The target was UDP-glucose 6-dehydrogenase from Corynebacterium variabile.

Target sequence: MLGHPVTVLGAAFKPGSDDVRDSPALSVAEALRADGARVMVYDPVAVENARRVFPELHYASTLEGALEGAEALVVATDWREFREMDPIASRRRVARPLVFDGRNCLPTDDWAAAGWDVRRIPQRPS

Starting antibody Fv, numbered sequentially along each chain: VH: DVKLVESGGGLVKLGGSLKLSCAASGFTFSSHAMSWVRQTPEKRLELVATIYRSPSLTYHPDTMKGRFTISRDNAKNTLYLQMSSLKSEDTALYYCARGNYGTYSAMDYWGQGTTLTVSS VL: DVVMTQTPLSLPVSLGDPASISCRSSQSLTITNGTNALHWYLQKPGQSPKLLIYKASDRFSGVPDKFSGSGSGTDFTLKISRVEAEDQGVYFCSQSLQEPDTFGGGTKLEIK

This is the structural model for those sequences.
């Protein structure tokens, strides 16, 4: 994890909002950063709000820029932009085709057929 | 050059079923998201369903969910809408619409529409 | 759902005069890359809707430059610099940021 580029897709609390209060996406991004990852965040709407709360994270201005050189992706908000991603084109931009689908929103078979290692975040009873 | 031709509309009783078709030509059908949009008698436009380039990736608004199913046959360049449990509110002119490339795209070409009338 | 509110609902205009139509959304439609997920359509009498303006300000192919779109965030405007009889119809705004895509209620433009 140390120094590895990880991209978190999502910053808003939920899709359709720029609200970042109590955002699971930003909590994940900050935890990864605290563990030594080089974290890039992209959200179609909430980047400016996220930057105000977590100024030490890196933020991309485009989805394409967020993917460049990433060694892992984490889908943390289920925006339509993320569901619509072309896994073939996306694989050409990332350094490693590894994606954690934290929202279970990706078409897993299509991503796997394009050569992605698609992982889900385990659910914990508490 | 882009053509979208809807068919299959008609008069249907409450609770009935109907399948709409949209024949597409003049473009690479499999490369575009496709939508059904209806126009009510009050002339309002409402999204009915969207299917993305990945045919397993579909969207239905909550009011349509469970009653309407969008699908596509890329080999036949045809979009479908299976409708069931029809209500009087479903009376409308149903359009087939093409999404452009990329995310957040407009619906750049529309068909001429096919009319559904739901009667009691 | 994102609510799209158009004003006015009816727009009578004298031949040759400019026209302006407002579209307001219940939430911002500006994407992080600076573009806007806001589009304008014209439905002429007896026809299907046709795309005029996409991404708030980009004219679709074949659309005359008398049509211009502007705005960002929640407030958008369509302007017609000089109205002609062929511009009559119902103008709709729409958003594509969040599912479902939603449409304004329409603005009927007609020559008085």
């Amino acid at each position: 994890m140390l120094g590895h580029p990880v991209t978190v897709l999502g910053a808003a609390f939920k899709p359709g909002s720029d609200d970042v209060r109590d955002s699971p996406a930003l909590s994940v991004a900050e935890a990864l950063r605290a563990d030594g990852a080089r974290v890039m965040v992209y959200d179609p709407v909430a980047v400016e709000n996220a930057r105000r709360v977590f100024p030490e994270l890196h933020y991309a201005s485009t989805l394409e820029g967020a993917l460049e050189g990433a060694e892992a992706l984490v889908v943390a908000t289920d925006w339509r932009e993320f569901r619509e991603m072309d896994p073939i084109a996306s694989r050409r931009r990332v350094a490693r085709p590894l994606v954690f689908d934290g929202r279970n929103c990706l078409p897993t078979d299509d991503w796997a057929a394009a050569g992605w290692d698609v992982r889900r975040i385990p659910q914990r009873p508490s | 050059d882009v053509k979208l031709v809807e068919s299959g509309g008609g008069l249907v009783k409450l609770g009935g079923s109907l399948k709409l078709s949209c024949a597409a030509s003049g473009f690479t059908f499999s490369s575009h998201a496709m939508s059904w949009v209806r126009q009510t008698p009050e002339k309002r436009l409402e999204l009915v369903a969207t299917i993305y380039r990945s045919p397993s990736l579909t969207y239905h608004p909550d009011t349509m969910k469970g009653r309407f199913t969008i699908s596509r046959d890329n080999a036949k360049n045809t979009l479908y809408l299976q409708m069931s449990s029809l209500k009087s509110e479903d009376t409308a002119l149903y359009y087939c619409a093409r999404g452009n490339y990329g995310t957040y795209s407009a619906m750049d070409y529309w068909g001429q529409g096919t009319t559904l009338t739901v009667s009691s | 759902d994102v609510v799209m509110t158009q004003t006015p609902l009816s727009l009578p205009v004298s031949l040759g005069d400019p026209a302006s139509i407002s579209c307001r959304s219940s939430q911002s439609l500006t994407i992080t890359n600076g573009t806007n997920a806001l589009h304008w359509y014209l439905q002429k009498p007896g026809q299907s809707p046709k795309l005029l303006i996409y991404k708030a300000s980009d004219r679709f192919s074949g659309v005359p430059d008398k049509f211009s779109g502007s705005g960002s965030g929640t407030d958008f405007t369509l302007k017609i610099s000089r109205v002609e009889a062929e511009d009559q119809g119902v103008y709709f705004c729409s958003q594509s940021l969040q599912e479902p895509d939603t449409f304004g209620g329409g603005t009927k433009l007609e020559i008085k």

All structures and binding changes described here were predicted by computer, not observed in experiments.

## Step 1: VH Thr103→Lys

The predicted effect of VH Thr103→Lys on binding was detrimental. In CDR-H3, threonine had rested against target Glu81. Lysine kept that contact and added salt bridges to target Glu64 and Glu81, while VL Gln98 lost a hydrogen bond to the backbone of target Pro15. The new charge pairs may not have repaid the cost of desolvating and immobilizing lysine. The starting design remained the reference, the best design so far.

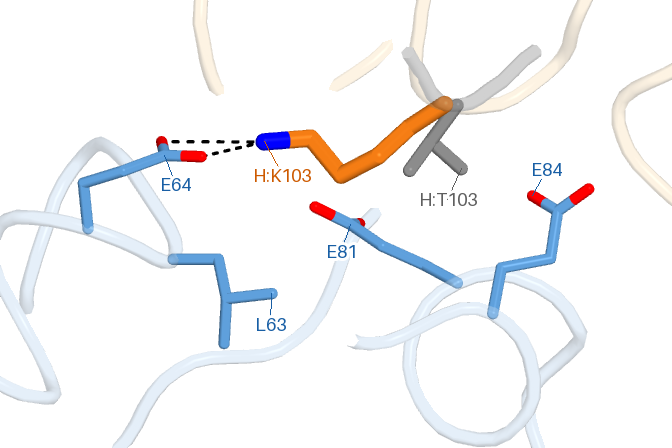
VH Thr103→Lys, with the old side chain gray, the new one orange, and target Leu63, Glu64, Glu81 and Glu84 blue. Throughout, dashed lines are the polar contacts of just the one model drawn; the description keeps to bonds found in a majority of the models.

## Step 2: VL Leu97→Tyr/VL Asp101→Asn

Under VL Leu97→Tyr/VL Asp101→Asn, the interface was predicted to become much weaker. In CDR-L3, leucine had packed against target Val45 and Trp79, and aspartate had formed a salt bridge with target Arg80. The variant could not be placed reliably, so its contacts were unknown. Crowding by tyrosine or loss of the negative charge could have been responsible, and both swaps were dropped.

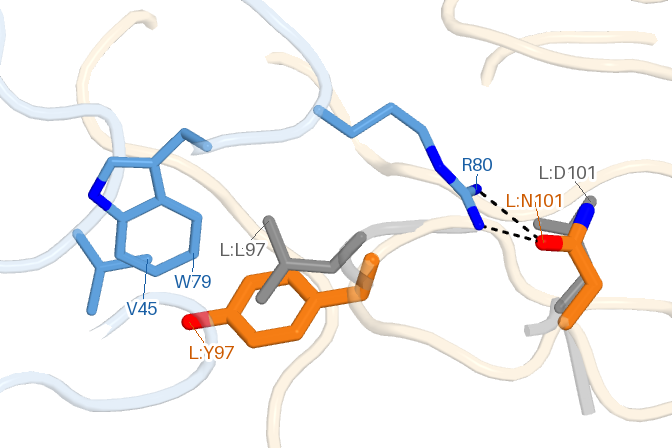
VL Leu97→Tyr/VL Asp101→Asn beside target Val45, Trp79 and Arg80.

## Step 3: VL Thr32→Asp/VL Asn33→Asp

For VL Thr32→Asp/VL Asn33→Asp, the computed consequence for complex formation was a large loss. In CDR-L1, threonine had nestled among target Tyr42, Pro44, Val47 and Ser61 and hydrogen-bonded to the target backbone at Asp43 and Pro44. The asparagine had shared a backbone hydrogen bond with target Ser61. No dependable arrangement emerged for the variant, but two carboxylates would plausibly be unwelcome among nonpolar side chains and backbone carbonyls. The reference stood.

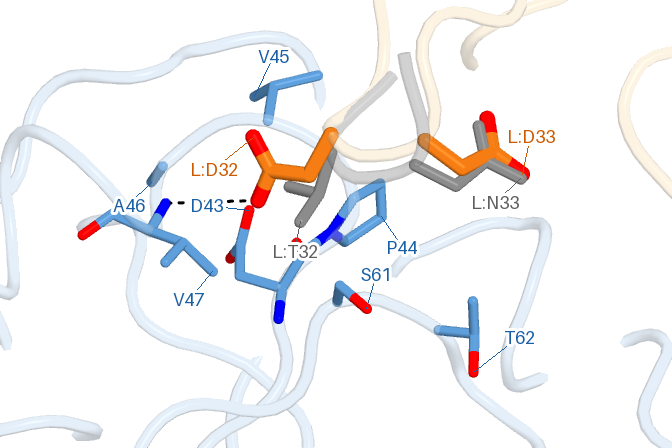
VL Thr32→Asp/VL Asn33→Asp with target Asp43 through Val47, Ser61 and Thr62.

## Step 4: VH Ser105→Phe/VL Asp58→Asn

When it came to VH Ser105→Phe/VL Asp58→Asn, predicted binding got better. The CDR-H3 serine had made no lasting contact, whereas phenylalanine lay against target Arg80, Glu81 and Glu84. Charged residues have hydrocarbon stems that a ring can cover. VH Tyr52 also gained packing against target Arg80 and Arg83, although VH Ser54, Thr103 and Tyr104 lost contacts.

VL position 58, in CDR-L2, had no steady contact before or after. The ring was therefore the likelier cause, though it was not tested alone. Both swaps entered the reference.

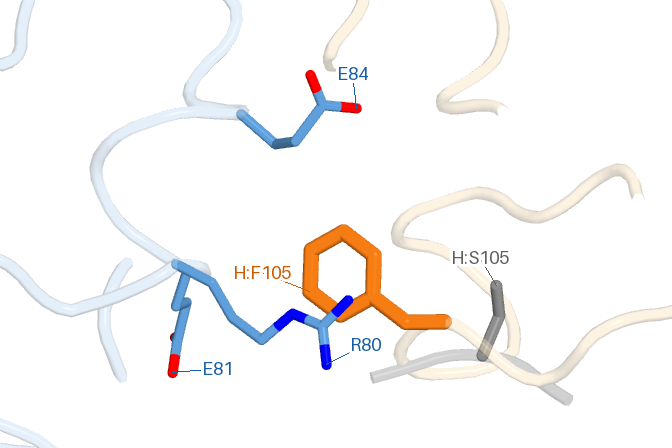
VH Ser105→Phe beside target Arg80, Glu81 and Glu84.

## Step 5: VL Ile31→Met

The binder bearing VL Ile31→Met outperformed the reference in the predictions. Isoleucine in CDR-L1 had packed against target Pro44, while methionine only grazed target Pro44 and Val45. VL Gln98 gained a hydrogen bond to the backbone of target Gly16, and VH Tyr104 lost one to target Glu81. These contacts did not clearly explain the gain, though an unbranched, flexible side chain may have let the loop settle. The swap was kept.

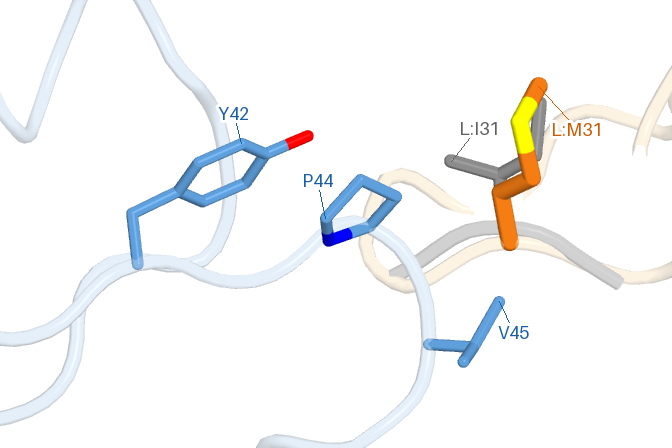
VL Ile31→Met near target Tyr42, Pro44 and Val45.

## Step 6: VH Leu57→Val/VL Asp101→Tyr

The modelled effect of VH Leu57→Val/VL Asp101→Tyr on binding was strongly detrimental. In CDR-H2, valine kept leucine's contact with target Arg83 but exchanged target Cys105 for Pro107. Tyrosine replaced the salt bridge to target Arg80 with packing and a hydrogen bond, and VH Tyr52 lost its own hydrogen bond to that arginine. A neutral partner probably served the arginine less well, although the valine may have shared the blame. Neither swap was retained.

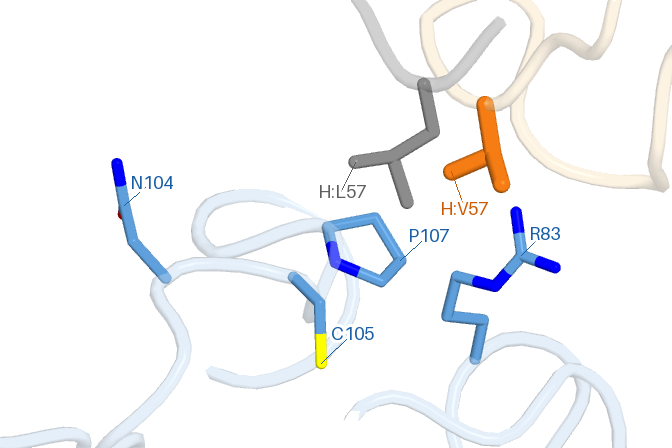
VH Leu57→Val with target Arg83, Asn104, Cys105 and Pro107.

## Step 7: VH Phe105→Ser/VL Thr32→Gln

Under VH Phe105→Ser/VL Thr32→Gln, the modelled interface became far weaker. Returning to serine removed the ring's contacts with target Arg80, Glu81 and Glu84. Glutamine preserved the backbone-to-backbone bond with target Pro44, but lost threonine's other hydrogen bonds to the target's Asp43–Val45 backbone and its packing against target Tyr42. It was probably too long to hold a polar group in the same place. Two patches suffered at once, and the reference was unchanged.

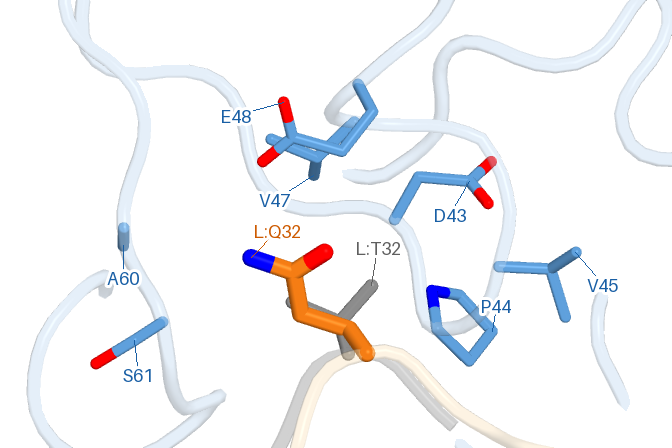
VL Thr32→Gln amid target Asp43, Pro44, Val45, Val47 and Ser61.

## Step 8: VH Arg53→Leu

VH Arg53→Leu brought a large predicted loss in complex formation. This CDR-H2 arginine had engaged target Glu84 through packing, a salt bridge and a backbone hydrogen bond, and had also bonded to the backbone of target Met85. Leucine retained only the packing, and VH Phe105 lost touch with target Glu81. Because the swap came alone, it suggested that nonpolar bulk could not replace arginine's charge and hydrogen bonding here. Arginine stayed.

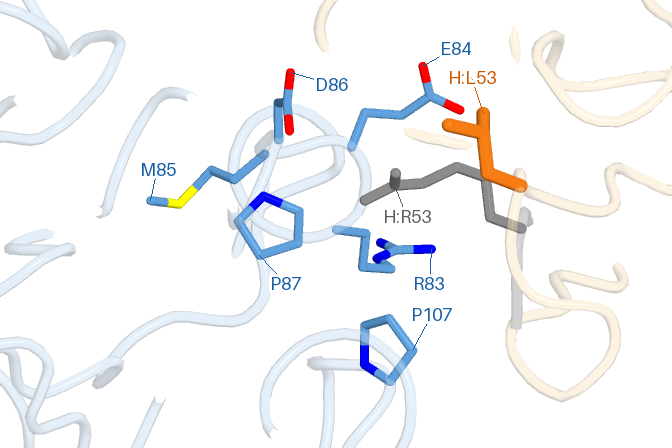
VH Arg53→Leu beside target Arg83 through Pro87 and Pro107.

## Step 9: VH Leu57→Tyr/VL Glu99→Ala

As for VH Leu57→Tyr/VL Glu99→Ala, computed binding got much worse. Tyrosine still touched target Cys105 but no longer Arg83. In CDR-L3, alanine gave up glutamate's salt bridge with target Arg83 and its packing against target Arg80, from which VH Tyr52 also disengaged. Leaving both target arginines with fewer partners was a likely cause, and the pair was discarded.

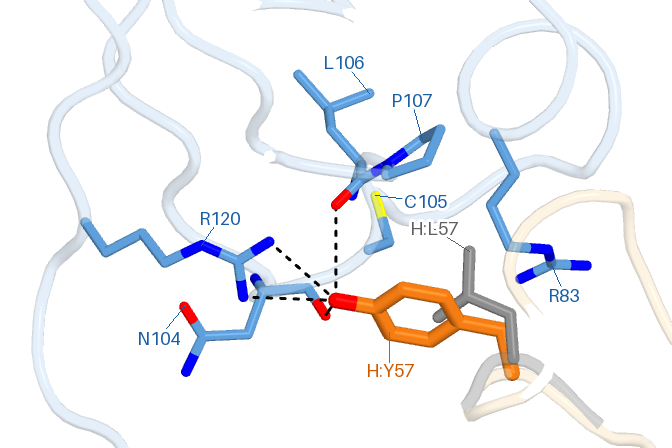
VH Leu57→Tyr near target Arg83, Asn104 through Pro107, and Arg120.

## Step 10: VH Gly99→Leu/VL Thr30→Leu

The binder carrying VH Gly99→Leu/VL Thr30→Leu was predicted to outperform the reference. In CDR-H3, leucine brushed target Arg80 where glycine had made no steady contact. In CDR-L1, leucine skimmed target Val45, as threonine had. Elsewhere, VH Tyr101 gained a hydrogen bond to the backbone of target Glu81. Direct contacts explained little, though replacing a flexible glycine may have steadied CDR-H3. Neither swap could be credited separately, and both were carried forward.

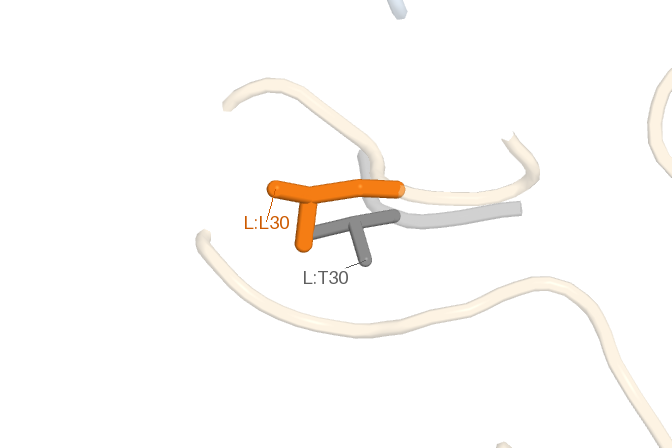
VL Thr30→Leu, with no target residue near enough to be drawn.

## Step 11: VH Leu99→Gln/VH Phe105→Gln

The expected effect of VH Leu99→Gln/VH Phe105→Gln on binding was highly unfavorable. At VH position 99, glutamine touched target Arg80 as lightly as leucine had. At VH position 105, it held none of the ring's contacts with target Arg80, Glu81 and Glu84, and VH Tyr52 and Arg53 also lost some packing. A flexible amide seemed a poor substitute for a broad nonpolar face on this helix, though either swap could have contributed. Both were rejected.

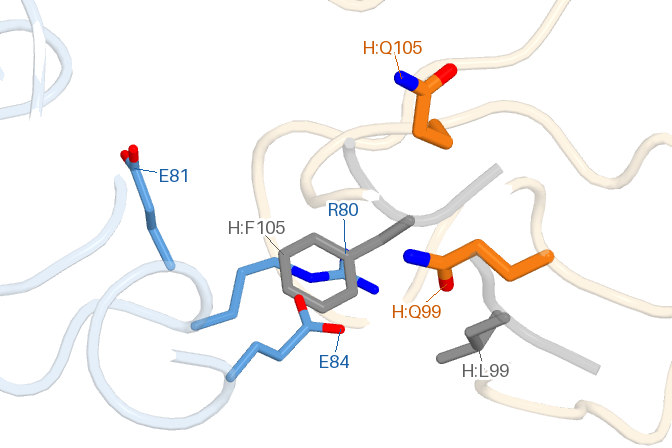
VH Leu99→Gln/VH Phe105→Gln with target Arg80, Glu81 and Glu84.

## Step 12: VH Tyr104→Gly

With VH Tyr104→Gly, the interface was expected to weaken. The CDR-H3 tyrosine had leaned on target Glu81, and glycine left nothing in its place. No other contacts changed, so lost packing, perhaps with a looser loop, was the simplest reading. The reference kept its tyrosine.

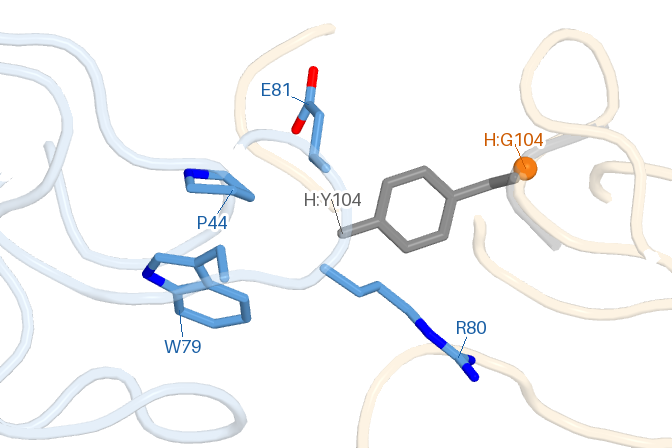
VH Tyr104→Gly near target Pro44, Trp79, Arg80 and Glu81.

## Step 13: VH Tyr52→Ile/VL Thr32→Pro

The modelled consequence of VH Tyr52→Ile/VL Thr32→Pro for complex formation was a large loss. In CDR-H2, isoleucine touched target Glu84 and Pro107, but lacked tyrosine's hydrogen bond to target Arg80 and its packing against both target Arg80 and Arg83. Proline kept much of threonine's packing but none of its hydrogen bonds, consistent with having neither a hydroxyl nor a backbone NH. Nonpolar contact alone appeared insufficient at one or both sites, and neither swap was adopted.

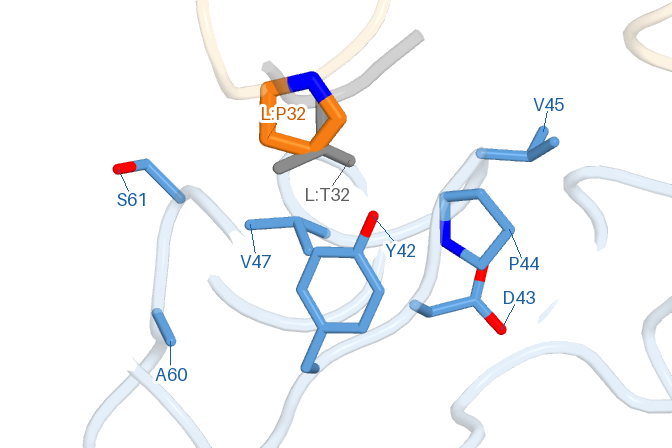
VL Thr32→Pro among target Tyr42 through Val45, Val47, Ala60 and Ser61.

## Step 14: VH Ala33→Ser/VL Met31→Leu

When it came to VH Ala33→Ser/VL Met31→Leu, predicted binding got worse. In CDR-H1, serine turned a faint contact with target Glu84 into a hydrogen bond. Leucine sat more firmly on target Pro44 than methionine had, and VH Tyr104 regained its bond to target Glu81, echoing the earlier design with VL Ile31. However, VH Tyr52 lost its hydrogen bond to target Arg80, and VH Leu57 left target Cys105. The new contacts may have displaced more useful ones, and the reference stood.

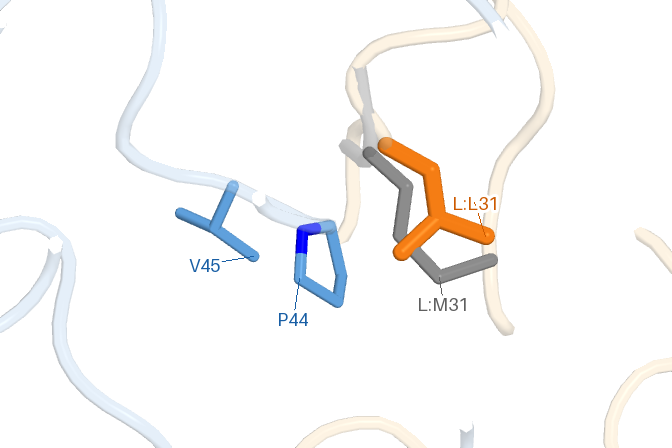
VL Met31→Leu beside target Pro44 and Val45.

## Step 15: VH Ala33→Thr/VL Asp101→Tyr

The binder bearing VH Ala33→Thr/VL Asp101→Tyr fell far short of the reference in the predictions. Alanine had only just reached target Glu84, and aspartate had paired with target Arg80. The variant's placement was too uncertain to reveal new contacts. Losing the salt bridge would fit steps 2 and 6, although crowding by threonine was also possible. Both swaps were dropped.

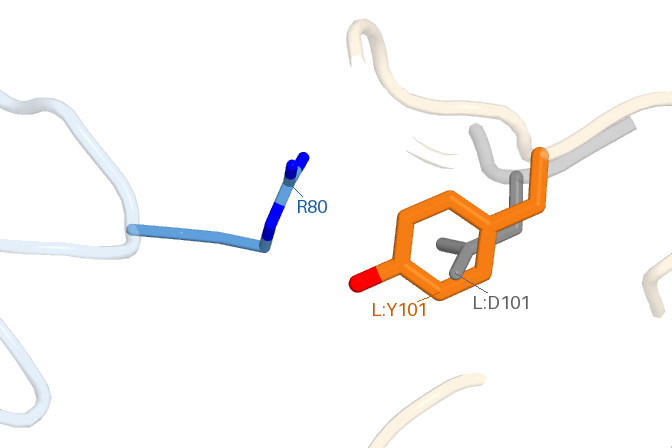
VL Asp101→Tyr next to target Arg80.

## The resulting design

The best design was the reference set in step 10, carrying VH Gly99→Leu/VH Ser105→Phe/VL Thr30→Leu/VL Ile31→Met/VL Asp58→Asn. It was predicted to bind far better than the starting antibody, and its interface was modelled with confidence.

Final sequence: VH: DVKLVESGGGLVKLGGSLKLSCAASGFTFSSHAMSWVRQTPEKRLELVATIYRSPSLTYHPDTMKGRFTISRDNAKNTLYLQMSSLKSEDTALYYCARLNYGTYFAMDYWGQGTTLTVSS VL: DVVMTQTPLSLPVSLGDPASISCRSSQSLLMTNGTNALHWYLQKPGQSPKLLIYKASNRFSGVPDKFSGSGSGTDFTLKISRVEAEDQGVYFCSQSLQEPDTFGGGTKLEIK

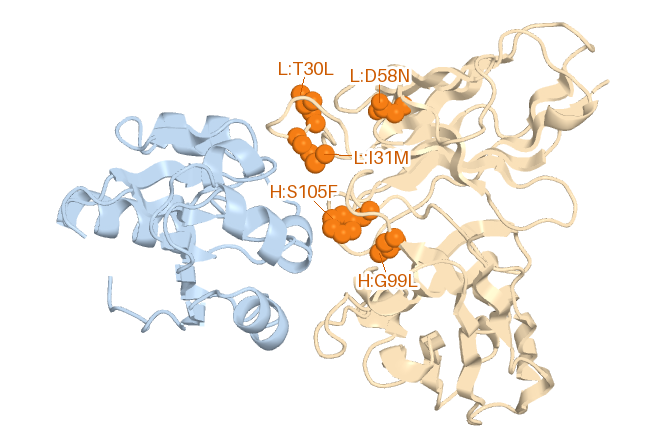
The whole final complex, with the target pale blue, the binder pale orange, and side chains that differ from the start as orange spheres.

## What the predictions favored

Along the target's helical stretch from Arg80 to Glu84, the predictions favored aromatic packing combined with complementary charges. VH Tyr52, Tyr101, Tyr104 and Phe105 supplied the rings. VH Arg53 paired with target Glu84, VL Asp101 with target Arg80, and VL Glu99 with target Arg83. Of these, only VH Arg53 and VH Tyr104 were tested alone, so the case for the others rested on paired swaps or modelled contacts.

Around target Pro44, the favored designs kept the small, hydroxyl-bearing VL Thr32 bonded to the target backbone, with flexible VL Met31 beside it. Leucines at VH position 99 and VL position 30 were favored as a pair despite little direct contact.

The predictions argued against removing the established charge pairs, trading the rings for smaller or nonaromatic side chains, and putting an acid, a longer amide or proline at VL position 32. They also discouraged adding salt bridges or hydrogen bonds at the expense of contacts already in place.